A phenylalanine lay at the heart of this site on the DUF1659 domain-containing protein from Selenomonas, on a strand neighboring a helical stretch rich in leucine and isoleucine. The binder was an antibody Fv, numbered sequentially along each chain. All structures and outcomes here, and so all statements about binding, were computed rather than measured.

Target sequence: MALVKDNQATKLVLFVETGTAGDGGPLTKQYSFSTVNPAITDADLYDICGKLATLQTHDLVKISRVDSANLVDEV

Starting Fv: VH: QVQLVQSGAEVKKPGASVKVSCKASGYTINDFIMGWFRQAPGQGLEWIGDIVPGYDILNYNEIFKGKATMTADTSTNTAYMELSSLRSEDTAVYYCSRTSLEEEDQYWGQGTLVTVSS VL: DIQMTQRPDSLSASVGDRVTMSCKSSQSLSDGDNYYLDLTWYQQKPGQPPKLLIYWTSKRASGVPDRFSGSGSGTDFTFTISSLQPEDIATYYCQNDLGDYKTFGQGTKVEIK

Folding the sequences together gives this model.
Amino acid sequence: MALVKDNQATKLVLFVETGTAGDGGPLTKQYSFSTVNPAITDADLYDICGKLATLQTHDLVKISRVDSANLVDEV
Amino acid sequence: QVQLVQSGAEVKKPGASVKVSCKASGYTINDFIMGWFRQAPGQGLEWIGDIVPGYDILNYNEIFKGKATMTADTSTNTAYMELSSLRSEDTAVYYCSRTSLEEEDQYWGQGTLVTVSS
Amino acid sequence: DIQMTQRPDSLSASVGDRVTMSCKSSQSLSDGDNYYLDLTWYQQKPGQPPKLLIYWTSKRASGVPDRFSGSGSGTDFTFTISSLQPEDIATYYCQNDLGDYKTFGQGTKVEIK
């Protein structure tokens, strides 16, 4: 049995606060990037997101990394 | 003064490839999102993808995966978009655009006409 | 697939008229705190790239005159020119940004009578 990962993907999602809802709660917007090298470290992703955020005036609320893959038996 | 200058118009045959350049001045492209769009004659706009130069972080429209390739050369401050396996339906004006996460501060290239005909 | 439908396809109005056009998405992505439909309005004149007018549904971009406004929520969005000027002859596009996918409406062409 030779299990390997197939269709491995890493997605980066940034959440920013864009305003206030009618009930007083925060409004948020997501920015996502679906083509990210799966070998990238969490630290490097976090640093990149911080740099991307410097081009905006809204608070960065959350950074998410989403990894996915299928497990397949190549034998 | 931020400016995006694209390469000139191209005429291609079906099956060929084309690489459109977008040279930035007035800022460094490394940490900004660069978007690519196209507009066929008499039609609306179509989003191709986004790239963050210098990080190899990309987001392609699904219909362009495997067909479009976005790259950048941070040393010349130039972004590139290459289309392969051209068909007549790929005839369009292609645009690069620098955006921000707020989208308030957008700049657009002048457009590059790519004509695909036999 | 999310489609953006603009109405009307074209319109003709006099200088000084109030002009309104709509943009409707095939799906709503606003549900509690998880999704917001980021709707953008562009102006495009022949032979020119698009120009950003409105983003986040109702916020005017820097340098955009007060006569341009946007509103809406859910699936239904409206763009208004409160007093049409000769320089406003253009095609107007709405754009939906879903975080990792962007779609445009087919455009509304505005002409002066």
């Amino acid at each position: 049995m030779a299990l390997v990962k197939d269709n491995q993907a890493t997605k980066l999602v940034l959440f920013v606060e864009t305003g206030t809802a009618g009930d007083g709660g925060p409004l948020t917007k997501q920015y996502s990037f679906s083509t990210v090298n799966p070998a990238i470290t969490d630290a490097d992703l976090y640093d990149i997101c911080g740099k991307l955020a410097t081009l905006q005036t809204h608070d960065l609320v959350k950074i998410s990394r989403v990894d996915s893959a299928n497990l397949v038996d190549e034998v | 003064q931020v400016q995006l200058v694209q390469s000139g118009a191209e005429v291609k045959k079906p099956g060929a490839s084309v690489k459109v350049s977008c040279k930035a001045s007035g800022y460094t492209i490394n940490d900004f999102i660069m978007g690519w769009f196209r507009q066929a004659p008499g039609q609306g706009l179509e989003w191709i993808g986004d790239i963050v130069p210098g990080y190899d972080i990309l987001n392609y429209n699904e219909i362009f995966k495997g067909k479009a390739t976005m790259t950048a050369d941070t040393s010349t401050n130039t972004a590139y978009m290459e289309l392969s396996s051209l068909r007549s339906e790929d005839t369009a004006v292609y645009y690069c655009s620098r955006t921000s996460l707020e989208e308030e501060d957008q700049y657009w290239g002048q457009g590059t006409l790519v004509t695909v005909s036999s | 697939d999310i489609q953006m439908t603009q109405r009307p396809d074209s319109l003709s109005a006099s200088v000084g008229d109030r002009v309104t056009m709509s943009c409707k998405s095939s799906q709503s992505l606003s549900d509690g705190d998880n999704y917001y439909l980021d709707l953008t309005w562009y102006q495009q004149k022949p032979g020119q790239p698009p120009k950003l007018l409105i983003y986040w549904t109702s916020k005017r971009a820097s340098g955009v005159p007060d006569r341009f406004s946007g509103s809406g929520s859910g699936t239904d969005f409206t763009f208004t020119i409160s007093s049409l000027q000769p320089e406003d002859i253009a095609t107007y596009y709405c754009q939906n940004d879903l975080g990792d996918y962007k779609t445009f409406g087919q455009g509304t062409k505005v002409e002066i009578k």

Each step mutated the parent sequence, meaning the best design up to that point, and was compared with it.

Heavy-chain F32Y/L58V with light-chain Y36R came out level in the prediction. Heavy-chain Y32 rested on target L55 as the phenylalanine had, while V58 lost the leucine's backbone hydrogen bond to target T35. Light-chain R36 left target T28 to lie against L27 and hydrogen-bond to the T18 backbone. Gains and losses may have cancelled, and the parent stayed.

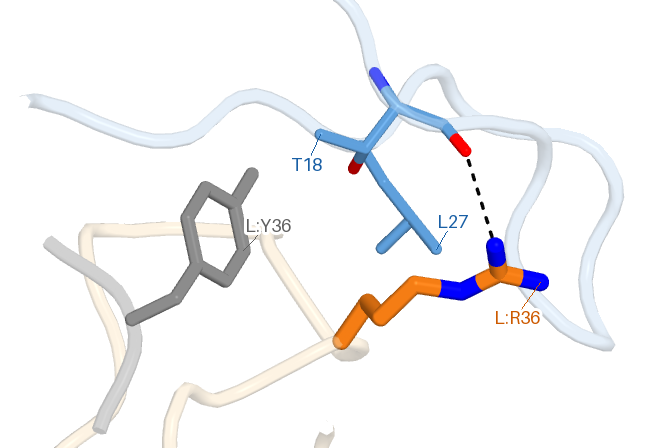
Light-chain Y36R near target T18 and L27, with the old binder laid onto the new pose, the old side chain gray, the new one orange and target residues blue. Here and below, any dashes link polar atoms that lie close in one sampled model; the discussion ignores those that don't recur across predictions.

Heavy-chain F32L/Y55F also finished even with the parent and was not kept. Heavy-chain L32 no longer reached target L55, and the ring at 55 moved from target I48 and K51 to K51 and L52, still against the helix.

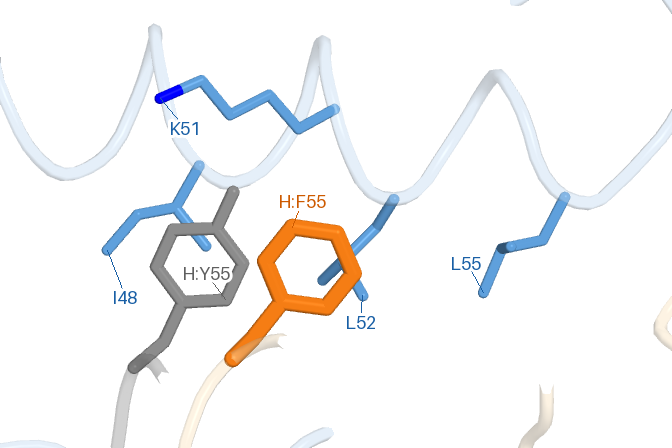
Heavy-chain Y55F with target I48, K51, L52 and L55.

Heavy-chain E102F came out ahead in the prediction. The glutamate in CDR-H3 had lain along target Q56, T57 and H58, hydrogen-bonding to T57. The phenylalanine instead packed against target V16, K29, Q30, Y31 and Q56, whose nonpolar portions plausibly suited a ring better than a charge. The pose shifted, costing heavy-chain L101 its hydrogen bond to target Y31 but giving heavy-chain D31 a salt bridge to target K51. This became the parent sequence.

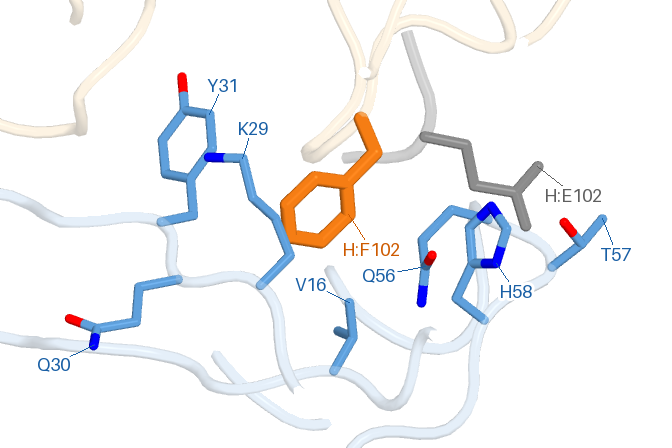
Heavy-chain E102F with target V16, K29, Q30, Y31, Q56, T57 and H58.

Heavy-chain I57D with light-chain D33Q fell far behind, and no reliable complex was predicted. Heavy-chain I57, in CDR-H2, had nestled among target F33, V36 and I40, whereas light-chain D33 had only grazed the target. Putting a charge into that hydrophobic patch was the likelier cause, though it was not tested alone.

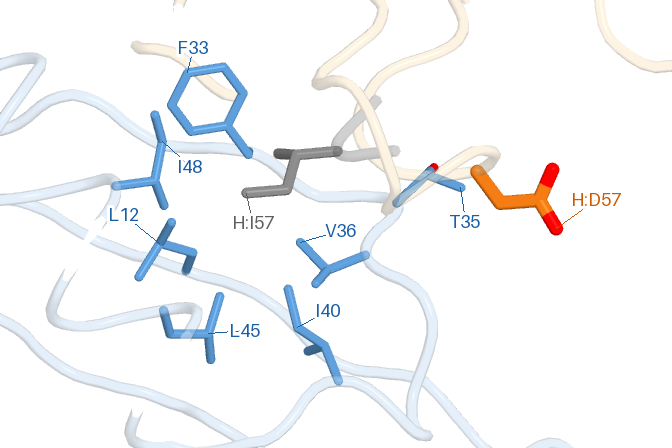
Heavy-chain I57D, laid onto the earlier design's pose, with target L12, F33, T35, V36, I40, L45 and I48.

Heavy-chain I57P with light-chain D100E likewise landed far behind, with no dependable pose. Proline offers less nonpolar reach and constrains the backbone, while the longer glutamate could have disturbed light-chain D100's salt bridge to target K11. Both pairs had removed the isoleucine, which suggested that the patch needed it.

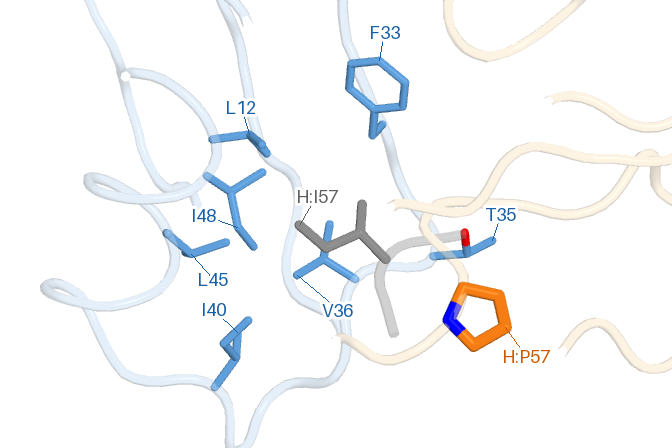
Heavy-chain I57P with target L12, F33, T35, V36, I40, L45 and I48.

Heavy-chain I33M/D56R with light-chain D31T came out behind. Heavy-chain M33 held target Y31 and F33 but let go of L52, and heavy-chain D31 lost its salt bridge to target K51. The other two mutated positions had scarcely met the target before or after, and no single mutation could be blamed.

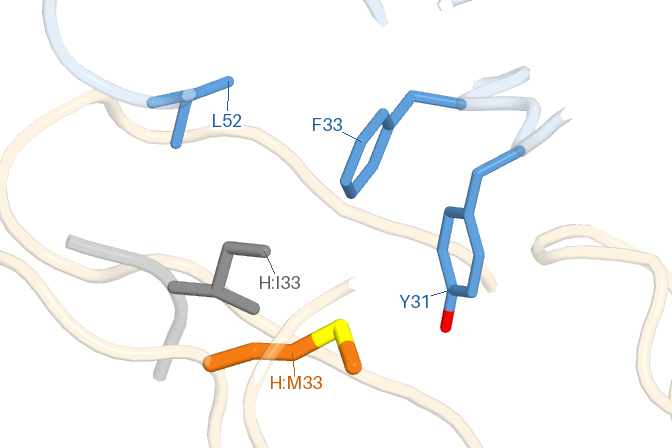
Heavy-chain I33M with target Y31, F33 and L52.

Heavy-chain D31S made no real difference to the prediction, so the parent stood. Serine still touched target K51 but gave up the salt bridge and target I48, while heavy-chain D56 gained hydrogen bonds to target N37. The ion pair appeared dispensable.

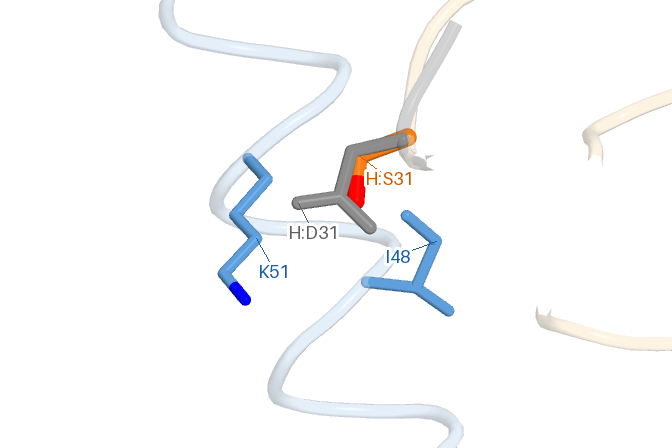
Heavy-chain D31S with target I48 and K51.

Heavy-chain S100T with light-chain Y36N moved ahead and became the parent sequence. Threonine's extra methyl group plausibly turned a glancing contact with target L55 into real packing. Light-chain 36 had no lasting contact in either form, but nearby D33 gained a backbone hydrogen bond to target T28, and heavy-chain E103 reached target H58. Either mutation could have contributed.

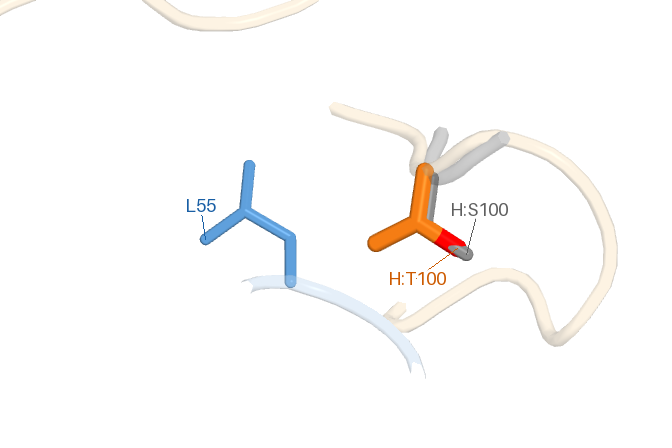
Heavy-chain S100T with target L55.

Heavy-chain D50M with light-chain D31L dropped behind in the prediction. Heavy-chain M50 gained packing on target F33, but light-chain D31 had by then been forming a salt bridge with target K29 and a backbone hydrogen bond to Q30, and leucine kept neither. Those polar losses may have outweighed the added packing.

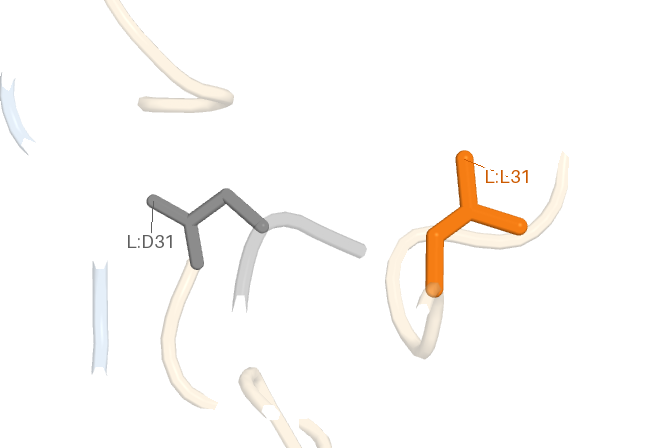
Light-chain D31L, with the old binder laid onto the new pose and no target residue close enough to draw.

Heavy-chain Y55L came out behind as well. The tyrosine had covered target I40, D44 and I48 and hydrogen-bonded to D47, whereas leucine merely brushed I48 and L52. Neighboring binder residues also slipped off target I48. Since phenylalanine had been tolerated in an earlier pair, the broad ring probably mattered more than the hydroxyl.

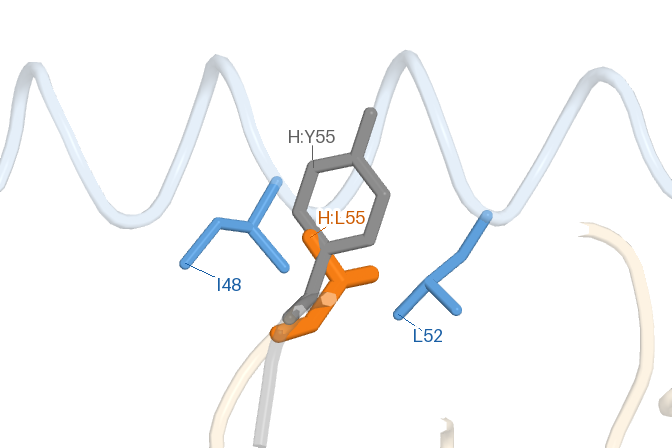
Heavy-chain Y55L with target I48 and L52, the old binder laid onto the new pose.

Heavy-chain F32Y, this time alone, ran level with the parent and was set aside. Either ring lay on target L55, and the added hydroxyl found no hydrogen-bond partner on the target.

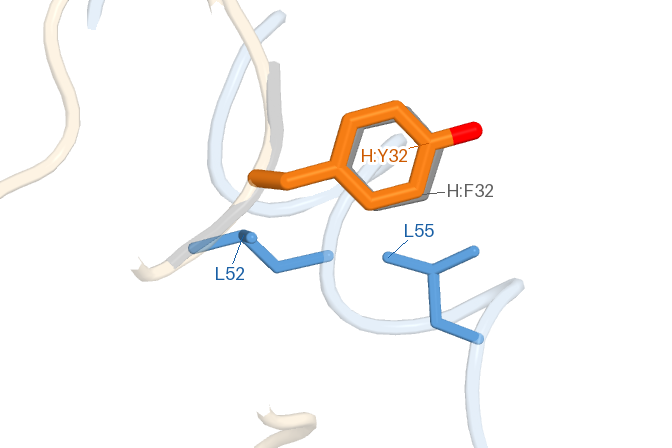
Heavy-chain F32Y with target L52 and L55.

Light-chain D38N left the prediction about where it was, and the aspartate stayed. Its salt bridge with target K29 had become a hydrogen bond, so a neutral polar partner seemed sufficient, perhaps because light-chain D31 also offered that lysine a negative charge.

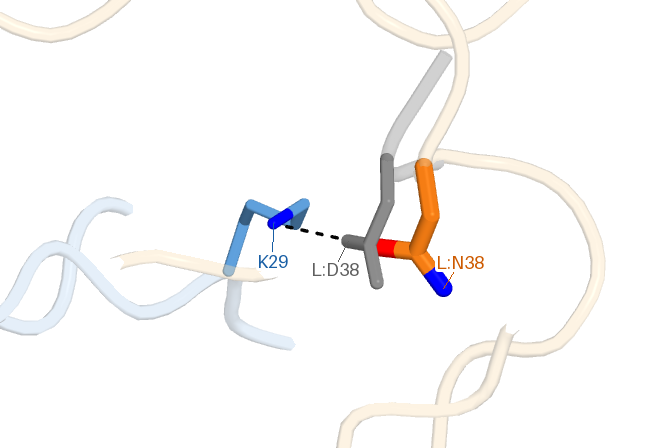
Light-chain D38N with target K29.

For heavy-chain I33V the result was another draw, with the parent retained. The shorter valine kept target F33 but lost Y31 and L52. Heavy-chain V52 picked up target L52, which may have compensated.

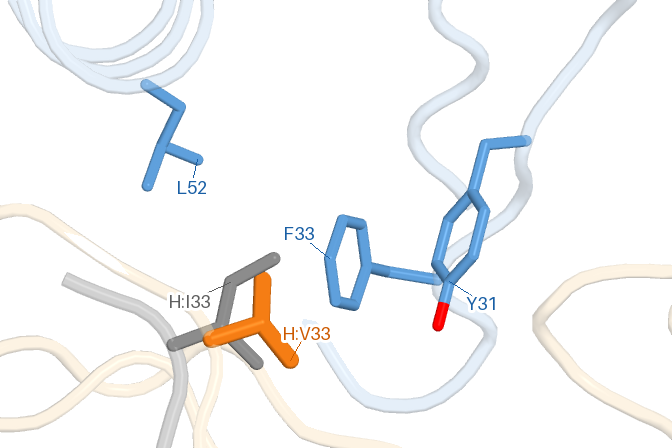
Heavy-chain I33V with target Y31, F33 and L52.

Light-chain D100Q came out neither ahead nor behind and was not adopted. The aspartate in CDR-L3 had paired with target K11 and made a backbone hydrogen bond to S32, while glutamine only skimmed S34. That so much could be lost cheaply pointed further toward I57P as the trouble in the earlier pair.

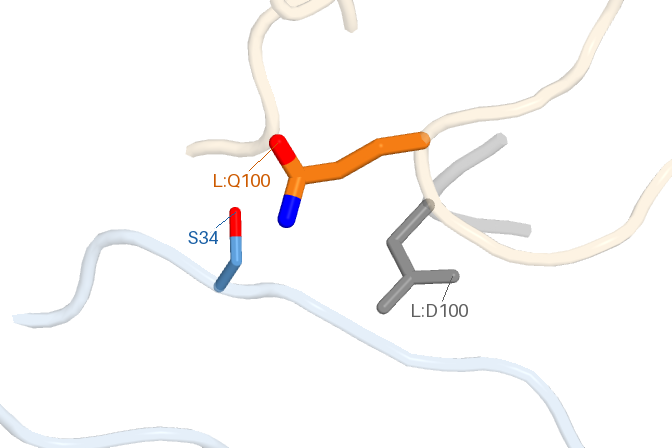
Light-chain D100Q with target S34, the old binder laid onto the new pose.

Heavy-chain I29F/L58S with light-chain L37R pulled ahead in the prediction and became the parent sequence. Heavy-chain L58 had packed on target T35 and bonded to its backbone. Serine made backbone hydrogen bonds with both S34 and T35, plus a side-chain bond to the T35 backbone, and heavy-chain D56 engaged target N37. Heavy-chain 29 remained out of contact, and light-chain R37 gave up the leucine's packing on target T18 and K29. A small polar residue fitting the strand edge was a plausible explanation, but the mutations were not separated.

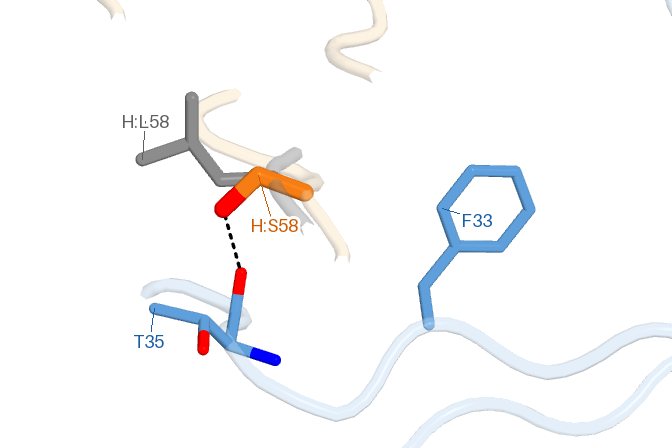
Heavy-chain L58S with target F33 and T35.

Heavy-chain Y55F/S58E with light-chain D33N ended up far behind. Heavy-chain F55 stayed on the helix, though it left target I40. Heavy-chain E58 lost the hydrogen bonds to target S34 and T35, D56 lost its side-chain hold on target N37, and light-chain N33 released target T28. Because Y55F had been tolerated before, the broken hydrogen bonds along the strands were the stronger suspects.

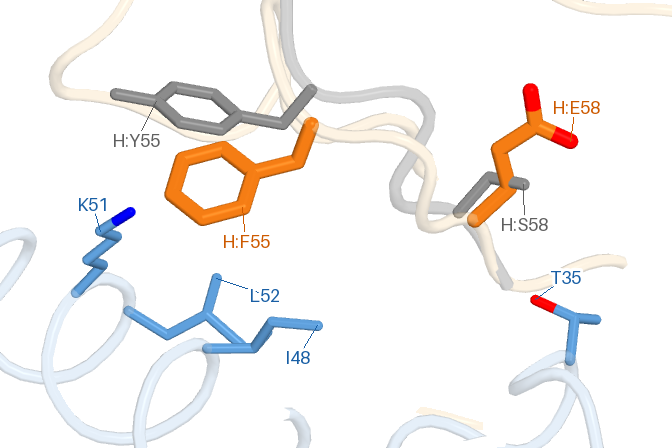
Heavy-chain Y55F/S58E with target T35, I48, K51 and L52, the old binder laid onto the new pose.

The best design overall carried heavy-chain I29F/L58S/S100T/E102F and light-chain Y36N/L37R. It came out far ahead of the start in the prediction, with a confidently modelled interface.

Final Fv: VH: QVQLVQSGAEVKKPGASVKVSCKASGYTFNDFIMGWFRQAPGQGLEWIGDIVPGYDISNYNEIFKGKATMTADTSTNTAYMELSSLRSEDTAVYYCSRTTLFEEDQYWGQGTLVTVSS VL: DIQMTQRPDSLSASVGDRVTMSCKSSQSLSDGDNYNRDLTWYQQKPGQPPKLLIYWTSKRASGVPDRFSGSGSGTDFTFTISSLQPEDIATYYCQNDLGDYKTFGQGTKVEIK

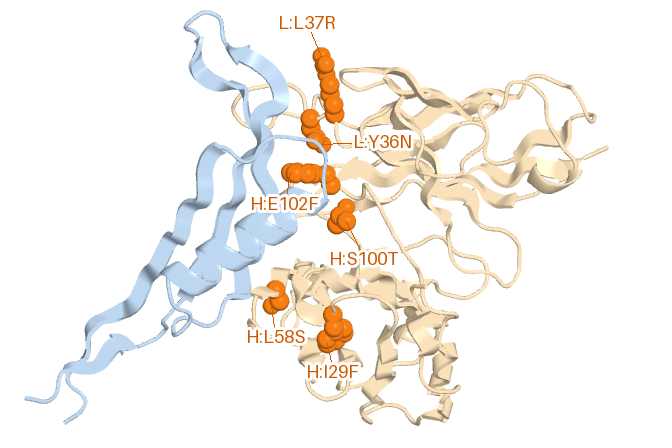
The whole final complex, with the target pale blue, the binder pale orange and side chains that differ from the start as orange spheres.

The predictions favored a hydrophobic core built by the heavy chain: isoleucine at 57 among target L12, F33, V36, I40 and L45, an aromatic ring at 55 over target I48, and phenylalanine at 102 against target V16 and K29 through Y31. Heavy-chain I33 and L101 added cover for target Y31 and F33, and T100 met target L55.

Around that core, the predictions favored small polar residues along the target's strands: heavy-chain D56, S58 and N59 facing target S32 through N37, and light-chain D31 and D33 facing target T28 through Q30. The salt bridges from heavy-chain D31 and light-chain D38 and D100 each looked replaceable. The change to avoid on the clearest evidence was trading the ring at heavy-chain 55 for leucine. Judging from combined mutations, the predictions also disfavored a charge or proline at heavy-chain 57, a long acidic side chain at heavy-chain 58, and removing the aspartates at light-chain 31 and 33.